The target was a bacterial DNA-binding protein, possibly a single domain of it.

Target sequence: MEILTPKEASELLKISEYTVLDYARKGKIPARKVANRWRFSKDELIGWFGAPALDILLKEAEQEYREGKTVRLWPSEQ

Starting antibody Fv, numbered sequentially along each chain: VH: QVQLVQSGAEVKKPGASVKVSCKASGYNFLLNSAVWVRQAPGQGLEWMGDLVLINGQTFYSENFKGRVTMTRDTSTSTVYMELSSLRSEDTAVYYCARQKLFDSFLTHWGQGTLVTVSS VL: DIQMTQSPSSLSASVGDRVTITCQASQDIDIFLSWYQQKPGKAPKLLIYYADNLEDGVPSRFSGSGSGQDYTLTISSLQPEDFATYYCLQSWSSESTFGQGTKLEIK

Predicted structure:
């Protein structure tokens, strides 16, 4: 079982690390605190969305970014 | 073109249930949440709950004490809010609103559905 | 639950005035705040997201600021069409909360 940091989860989901931490705090993605740091099981993230749905999510999010549609960034993120 | 079209007005008696529908179009249904907000006559907005459309997970306001159920039908791009054990204070306009997955704000709103609970 | 307190509850102002409306959260909500405008008989409309980002199509006279527990919506030069009720929404927790609203009347 591959265990991910917030940065690695953000790369998997193609969202900001800040959004990963927000969702973890809200219980909107599977996450655990280990020694006061967030950790994510890759298998649990994929299973929580479903592999076909996750593929759709990533393709649609990436396409929206590349097409310049509504792009929303966290104010504290570069 | 993003649209959220809600079902028509309803009149209910105390103790009944109501189920309001909201049909979404113009965006990828699953890559969003549906949020329900109500407004009693002359009053402010009250957040009711959030339905994550990709997996059906729900988050409800404590104010509804387990009386609310939010569901989706992905084949028709439609979301539903059911409120049970209706009281006169549940008389309100009920709105559905779009929240893009991973965003935390409400970009588009349905036209509202008036639910009247007669005493 | 996170409570949101708006001030003032209502105000009246003249065209061209600078208007400020505030929201105070009962705890730190780290910019997870959005502002909505609602005209009578209509659904609310998003103005500002994540405290200070202007939604596309919203006039530049609207701006947002704040952090932590204190947030402000500013209209720099009030126009007749800005008559409305304004709401803030916190989205820090999984249970979001609106402020009670600020009714803006134009003289």
């Amino acid at each position: 079982m591959e265990i991910l940091t917030p940065k690695e989860a953000s790369e998997l989901l193609k969202i900001s690390e800040y959004t990963v931490l927000d969702y973890a705090r809200k219980g909107k993605i599977p996450a655990r605190k280990v020694a006061n740091r967030w950790r994510f099981s890759k298998d649990e993230l994929i299973g929580w969305f479903g592999a076909p749905a996750l593929d759709i999510l990533l393709k649609e999010a990436e396409q929206e970014y590349r097409e310049g549609k509504t792009v929303r960034l966290w104010p504290s993120e570069q | 073109q993003v649209q959220l079209v809600q079902s028509g007005a309803e009149v209910k008696k105390p103790g009944a249930s109501v189920k309001v529908s909201c049909k979404a179009s113009g965006y990828n249904f699953l890559l969003n949440s549906a949020v329900w907000v109500r407004q009693a006559p002359g009053q402010g907005l009250e957040w009711m709950g959030d339905l994550v459309l990709i997996n059906g997970q729900t988050f409800y306001s404590e104010n509804f004490k387990g009386r609310v159920t939010m569901t989706r039908d992905t084949s028709t791009s439609t979301v539903y809010m059911e409120l049970s054990s209706l009281r006169s204070e549940d008389t309100a306009v009920y709105y559905c609103a779009r929240q893009k997955l991973f965003d935390s704000f409400l970009t588009h709103w349905g036209q509202g559905t008036l639910v009247t609970v007669s005493s | 639950d996170i409570q949101m307190t708006q001030s003032p509850s209502s105000l009246s102002a003249s065209v061209g005035d600078r208007v400020t409306i505030t929201c105070q959260a009962s705890q730190d909500i780290d910019i997870f705040l959005s502002w909505y405008q609602q005209k009578p008989g209509k659904a609310p409309k998003l103005l500002i997201y994540y405290a200070d980002n202007l939604e596309d199509g919203v006039p530049s006279r609207f701006s947002g600021s704040g952090s932590g527990q204190d947030y402000t919506l500013t209209i720099s030069s009030l126009q007749p069409e800005d008559f409305a009720t304004y709401y803030c929404l916190q989205s820090w927790s999984s249970e979001s909360t609106f402020g009670q609203g600020t009714k803006l009347e134009i003289k």

All structures and effects on binding were computed, reflecting a prediction model's assessment of the interface rather than any measurement.

The first round tested VH T107->I, which was predicted to be tolerated. The threonine in CDR-H3 had only grazed target R72, and isoleucine made no lasting contact, so little seemed to depend on this position. The starting design remained the parent.

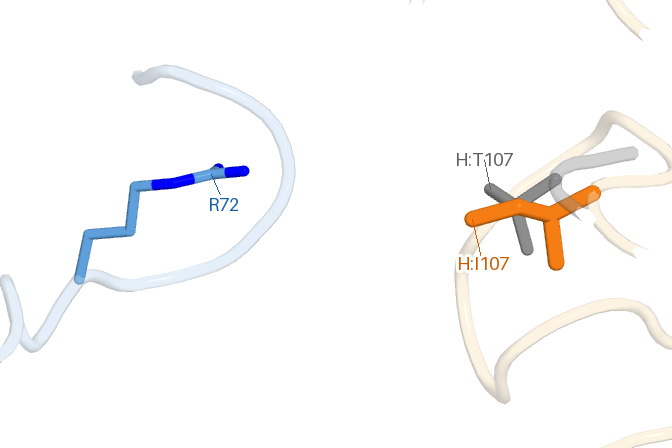
VH T107->I near target R72, with the old side chain in gray, the new one in orange and target residues in blue. The close-ups each come from a single predicted structure, whose polar contacts are dashed; the text follows the consensus of the predictions, so the two can differ.

VH S33->E was expected to enhance affinity. The short serine in CDR-H1 had no stable partner, whereas glutamate hydrogen-bonded to target Y23 and formed a salt bridge with target K28. The gain probably came from bringing a second carboxylate to a lysine already paired with VH D50. This variant became the parent.

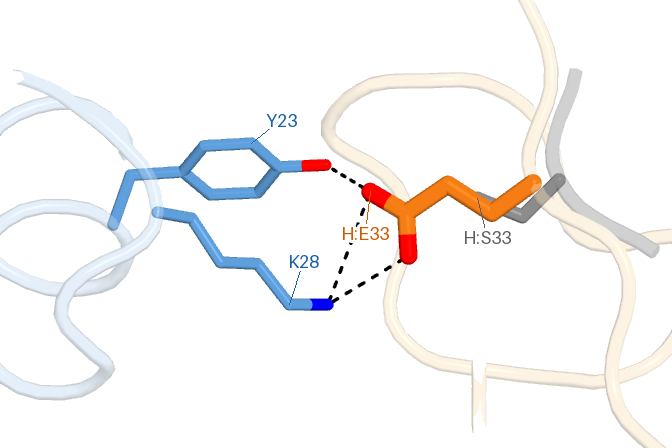
VH S33->E with target Y23 and K28.

Combining VH E33->F and K100->R with VL Y50->E and S94->T was predicted to be severely damaging. No reliable binding mode emerged, so the new contacts could not be read. Phenylalanine could not have kept the polar bonds of VH E33, but the round also altered the residues contacting target E64, P75 and K26, leaving the cause unresolved. The parent was kept.

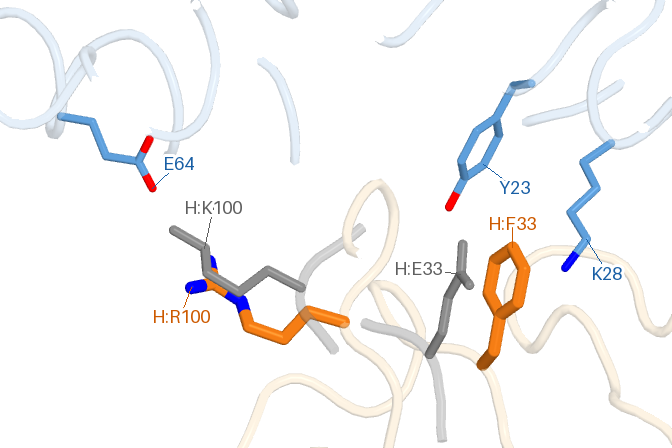
VH E33->F and K100->R with target Y23, K28 and E64.

VH T107->D scored about level with the parent. Neither side chain held a contact with the target, although VH N28 now packed against target I56. Position 107 appeared indifferent to both a hydrophobic and an acidic replacement, and the mutation was not adopted in this round.

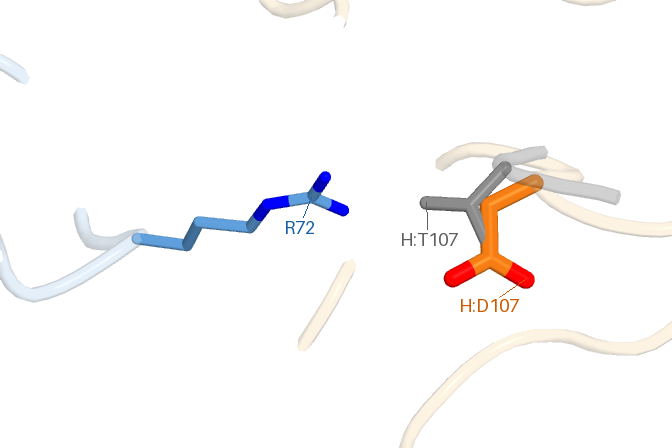
VH T107->D near target R72.

Together, VH N55->R and VL I31->F were predicted to be advantageous. In CDR-H2, arginine lay against target W48, which asparagine had hardly reached. In CDR-L1, phenylalanine packed on target W74 and P75, where the parent's isoleucine had no firm contact. VH L31 also gained target F49, and VH V52 gained target K28 and W48. Better coverage of the tryptophans was a plausible explanation, though neither mutation was tested alone. Both were carried forward.

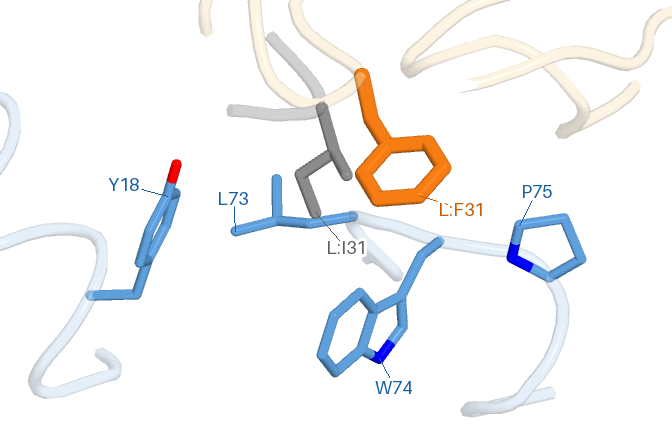
VL I31->F with target Y18, L73, W74 and P75.

The next round paired VH F59->Q and L101->I with VL F31->Y and Y49->R, and scored below the parent. VH Q59 lost the phenylalanine's packing on target K28, while VH I101 kept target Y23 and F49 but no longer reached W48. VL Y31 held target P75 without W74, and VL framework position 49 had no stable contact either way. These scattered packing losses may have added up, and the parent stayed.

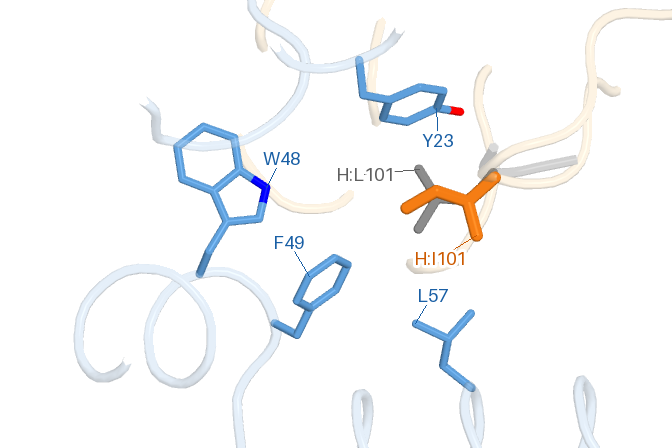
VH L101->I with target Y23, W48, F49 and L57.

VH F102->M, with VL Y49->M, Y50->G and S91->D, was expected to reduce affinity sharply. VH F102 had nestled among target I15, T19, Y23, F49 and L57, with a backbone hydrogen bond to Y23. The pose shifted, and methionine instead lay against target I15, A61 and E64, its backbone bonding to T19. VL M49 reached target L73, while VL G50 made only a glancing contact. VL D91 formed a salt bridge with target K26 but sat near the like-charged target D22. Loss of the aromatic anchor was a likely contributor, though not an isolated one. Nothing was retained.

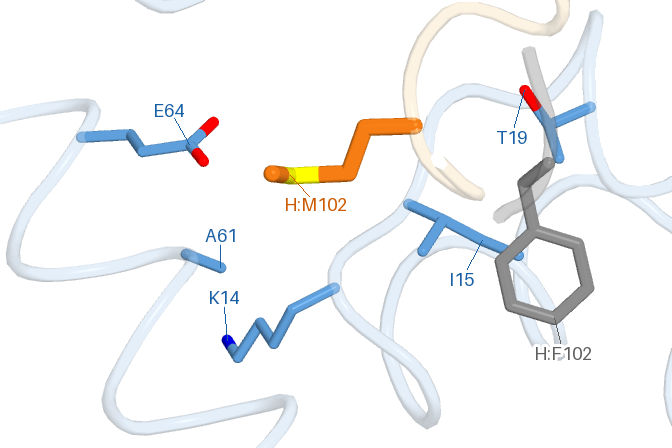
VH F102->M with target K14, I15, T19, A61 and E64, the old binder overlaid on the new pose.

A variant carrying VH N28->L, R55->W, F59->Y and K100->Y scored far below the parent. It could not be placed on the target with confidence. Tyrosine could not replace the salt bridge from VH K100 to target E64, and tryptophan at VH 55 may have crowded target W48, but both explanations were conjecture. The parent was unchanged.

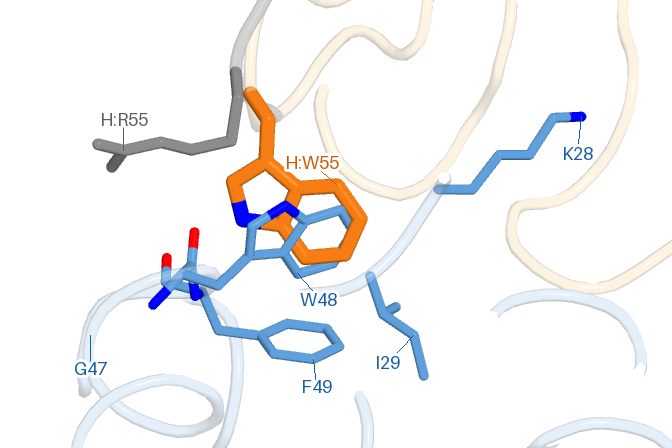
VH R55->W with target K28, I29, G47, W48 and F49, the variant overlaid on the parent's pose.

VL N53->K and S94->L were predicted to be tolerated as a pair. Position 53 stayed on the fringe, trading faint contacts with target R72 and Q78 for one with L73. Leucine at 94 rested on target K26 just as serine had, apparently adding little. Neither was taken forward.

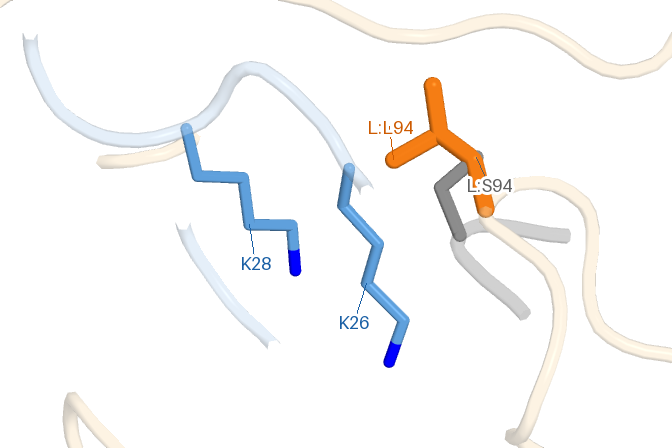
VL S94->L with target K26 and K28.

VH N28->F scored above the parent. Asparagine in CDR-H1 had packed on target I56, and phenylalanine extended that contact to A53, about one helical turn away. The ring probably suited this nonpolar helix face better than a small amide did. The variant became the new parent.

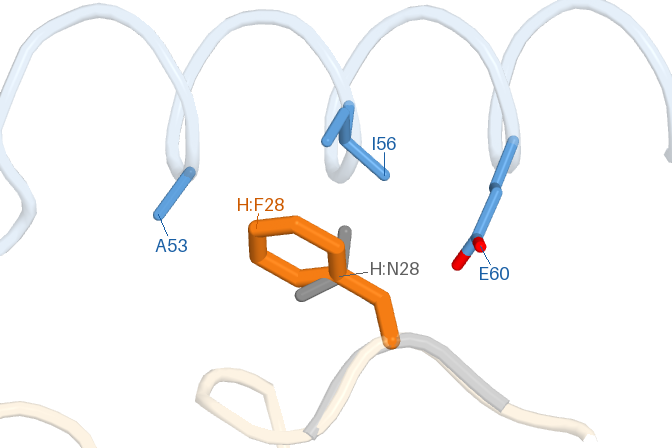
VH N28->F with target A53, I56 and E60.

VH I54->L, D103->L and T107->D, together with VL F32->L, were expected to enhance affinity. VH D103 had only brushed target Y23, whereas leucine packed on target V71 and R72, and VH F105 also gained V71. VH L54 preserved the contacts with target W48 and F49, and VH D107 remained unengaged. VL L32 kept target Y18 and W74 but left D22. The new hydrophobic packing may have outweighed the approach of VH K100 to the like-charged target R72, although no single mutation could be credited. All four entered the parent.

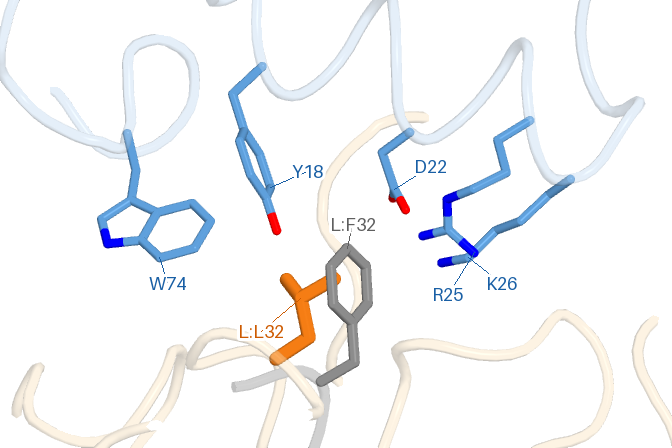
VL F32->L with target Y18, D22, R25, K26 and W74.

For VL D30->G, the predicted effect was neutral. Glycine lost the aspartate's side-chain hydrogen bond and packing with target Y18 but preserved the backbone hydrogen bond, suggesting that the side chain contributed little. The parent kept its aspartate.

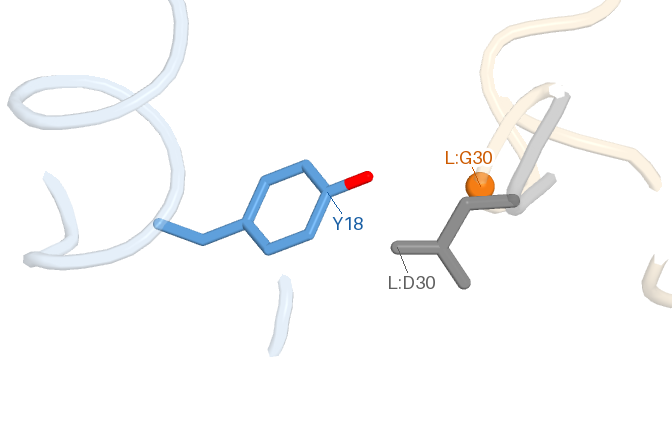
VL D30->G with target Y18.

VH L54->F was predicted to be strongly damaging. Phenylalanine still packed on target W48 and F49 and even added A53. However, VH R55 lost its hydrogen bond to the backbone of target G47, and VH L103 lost target R72. The ring may have been too bulky for a site that accepted leucine and isoleucine, though the contacts did not fully explain so large a drop. Leucine was retained.

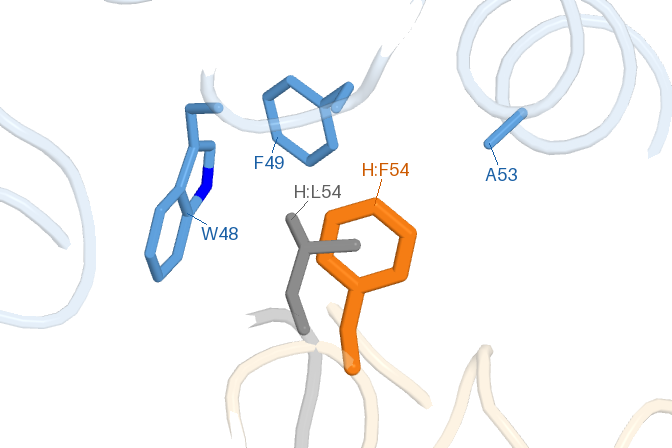
VH L54->F with target W48, F49 and A53.

VH E33->D and F102->V, combined with VL Y50->V and S93->M, scored well below the parent. The prediction gave no trustworthy pose. Aspartate may have been too short to reach both target Y23 and K28, and valine too small to fill the pocket of VH F102. VL Y50 had also packed on target W74, while VL S93 was marginal. The effects could not be separated, and the parent stood.

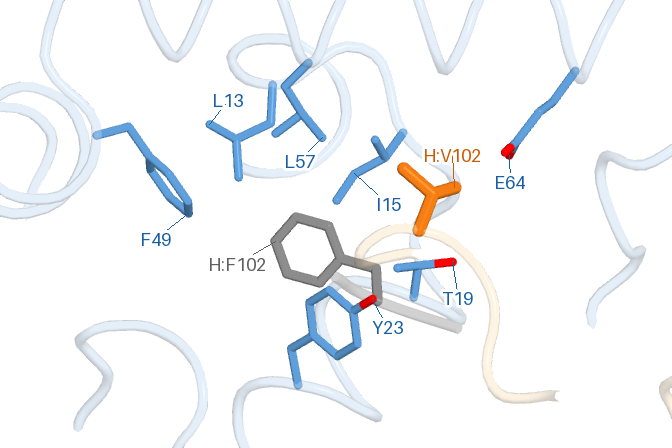
VH F102->V with target L13, I15, T19, Y23, F49, L57 and E64.

A large reduction in affinity was expected from VH D50->W, V52->T and S104->P with VL L32->V. VH W50 replaced the salt bridge to target K28 with packing alone, VH T52 scarcely reached that lysine, and VH F59 lost it altogether. VH P104 gave up the serine's faint contacts, and VL V32 kept target Y18 but not W74. The weakened grip on target K28 was a plausible cause. The set was discarded.

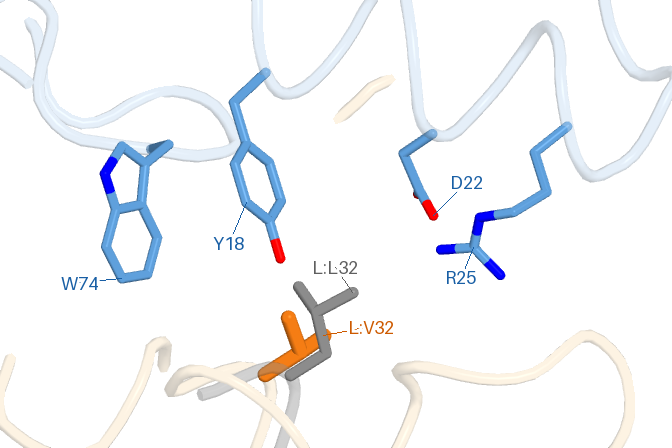
VL L32->V with target Y18, D22, R25 and W74.

VH F28->N and L103->D, with VL F31->I and L32->F, were predicted to be highly damaging. Each restored a starting residue. VH N28 lost target A53, and VH D103 left target V71 and R72. VL I31 still touched target W74, while VL F32 exchanged target Y18 for D22, and VL D30 lost its packing and backbone bond to Y18. The result supported the parent's residues as a group, and they were kept.

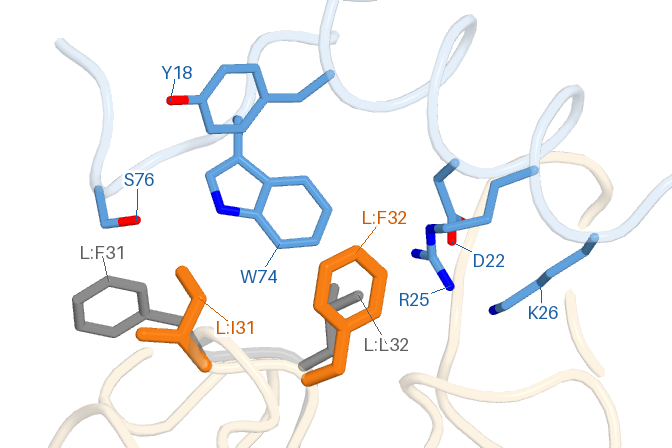
VL L32->F and F31->I with target Y18, D22, R25, K26, W74 and S76.

VH E33->I and F59->Y, alongside VL Y50->E and W92->I, scored far below the parent. VH I33 could not make the glutamate's polar bonds to target Y23 and K28, and VH Y59 no longer packed on K28. VL E50 moved from target W74 to L73. VL I92 lost the tryptophan's packing and backbone bond to target R25, bonding to K26 instead. Several of these losses probably contributed, and the parent was retained.

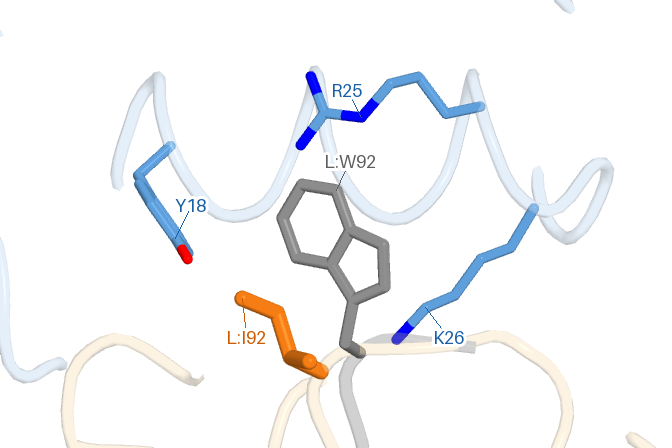
VL W92->I with target Y18, R25 and K26.

The best design overall came from the eleventh round. It scored far above the start, with a confidently predicted interface, and carried VH N28->F, S33->E, I54->L, N55->R, D103->L and T107->D, plus VL I31->F and F32->L.

Final sequences: VH: QVQLVQSGAEVKKPGASVKVSCKASGYFFLLNEAVWVRQAPGQGLEWMGDLVLLRGQTFYSENFKGRVTMTRDTSTSTVYMELSSLRSEDTAVYYCARQKLFLSFLDHWGQGTLVTVSS VL: DIQMTQSPSSLSASVGDRVTITCQASQDIDFLLSWYQQKPGKAPKLLIYYADNLEDGVPSRFSGSGSGQDYTLTISSLQPEDFATYYCLQSWSSESTFGQGTKLEIK

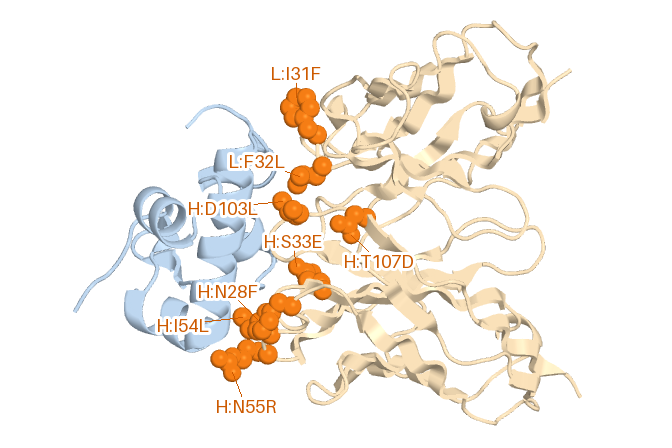
The final complex, with the target in pale blue, the binder in pale orange and side chains that differ from the start as orange spheres.

The predictions favored a hydrophobic interface held in place by a few polar bonds. At its center, VH L101 and F102 packed on target Y23 and F49, with the ring also reaching I15, T19, I29 and L57. Target K28 suited acidic partners at VH 33 and 50, flanked by nonpolar VH V52 and F59. The best-supported individual gains were glutamate at VH 33 and an aromatic ring at VH 28, over target A53 and I56. Target W48 and F49 suited a branched aliphatic residue at VH 54, with VH R55 alongside.

Evidence from combined mutations also favored leucine at VH 103 against target V71 and R72, lysine at VH 100 opposite target E64, hydrophobic VL F31, L32 and Y50 around target W74, and VL W92 on target R25. The clearest thing to avoid was phenylalanine at VH 54. Replacing VH F102 or the acids around target K28 also accompanied large predicted losses, always alongside other mutations. The substitutions tried at VH 107 and VL 30, 53 and 94 suggested that these positions had room to vary.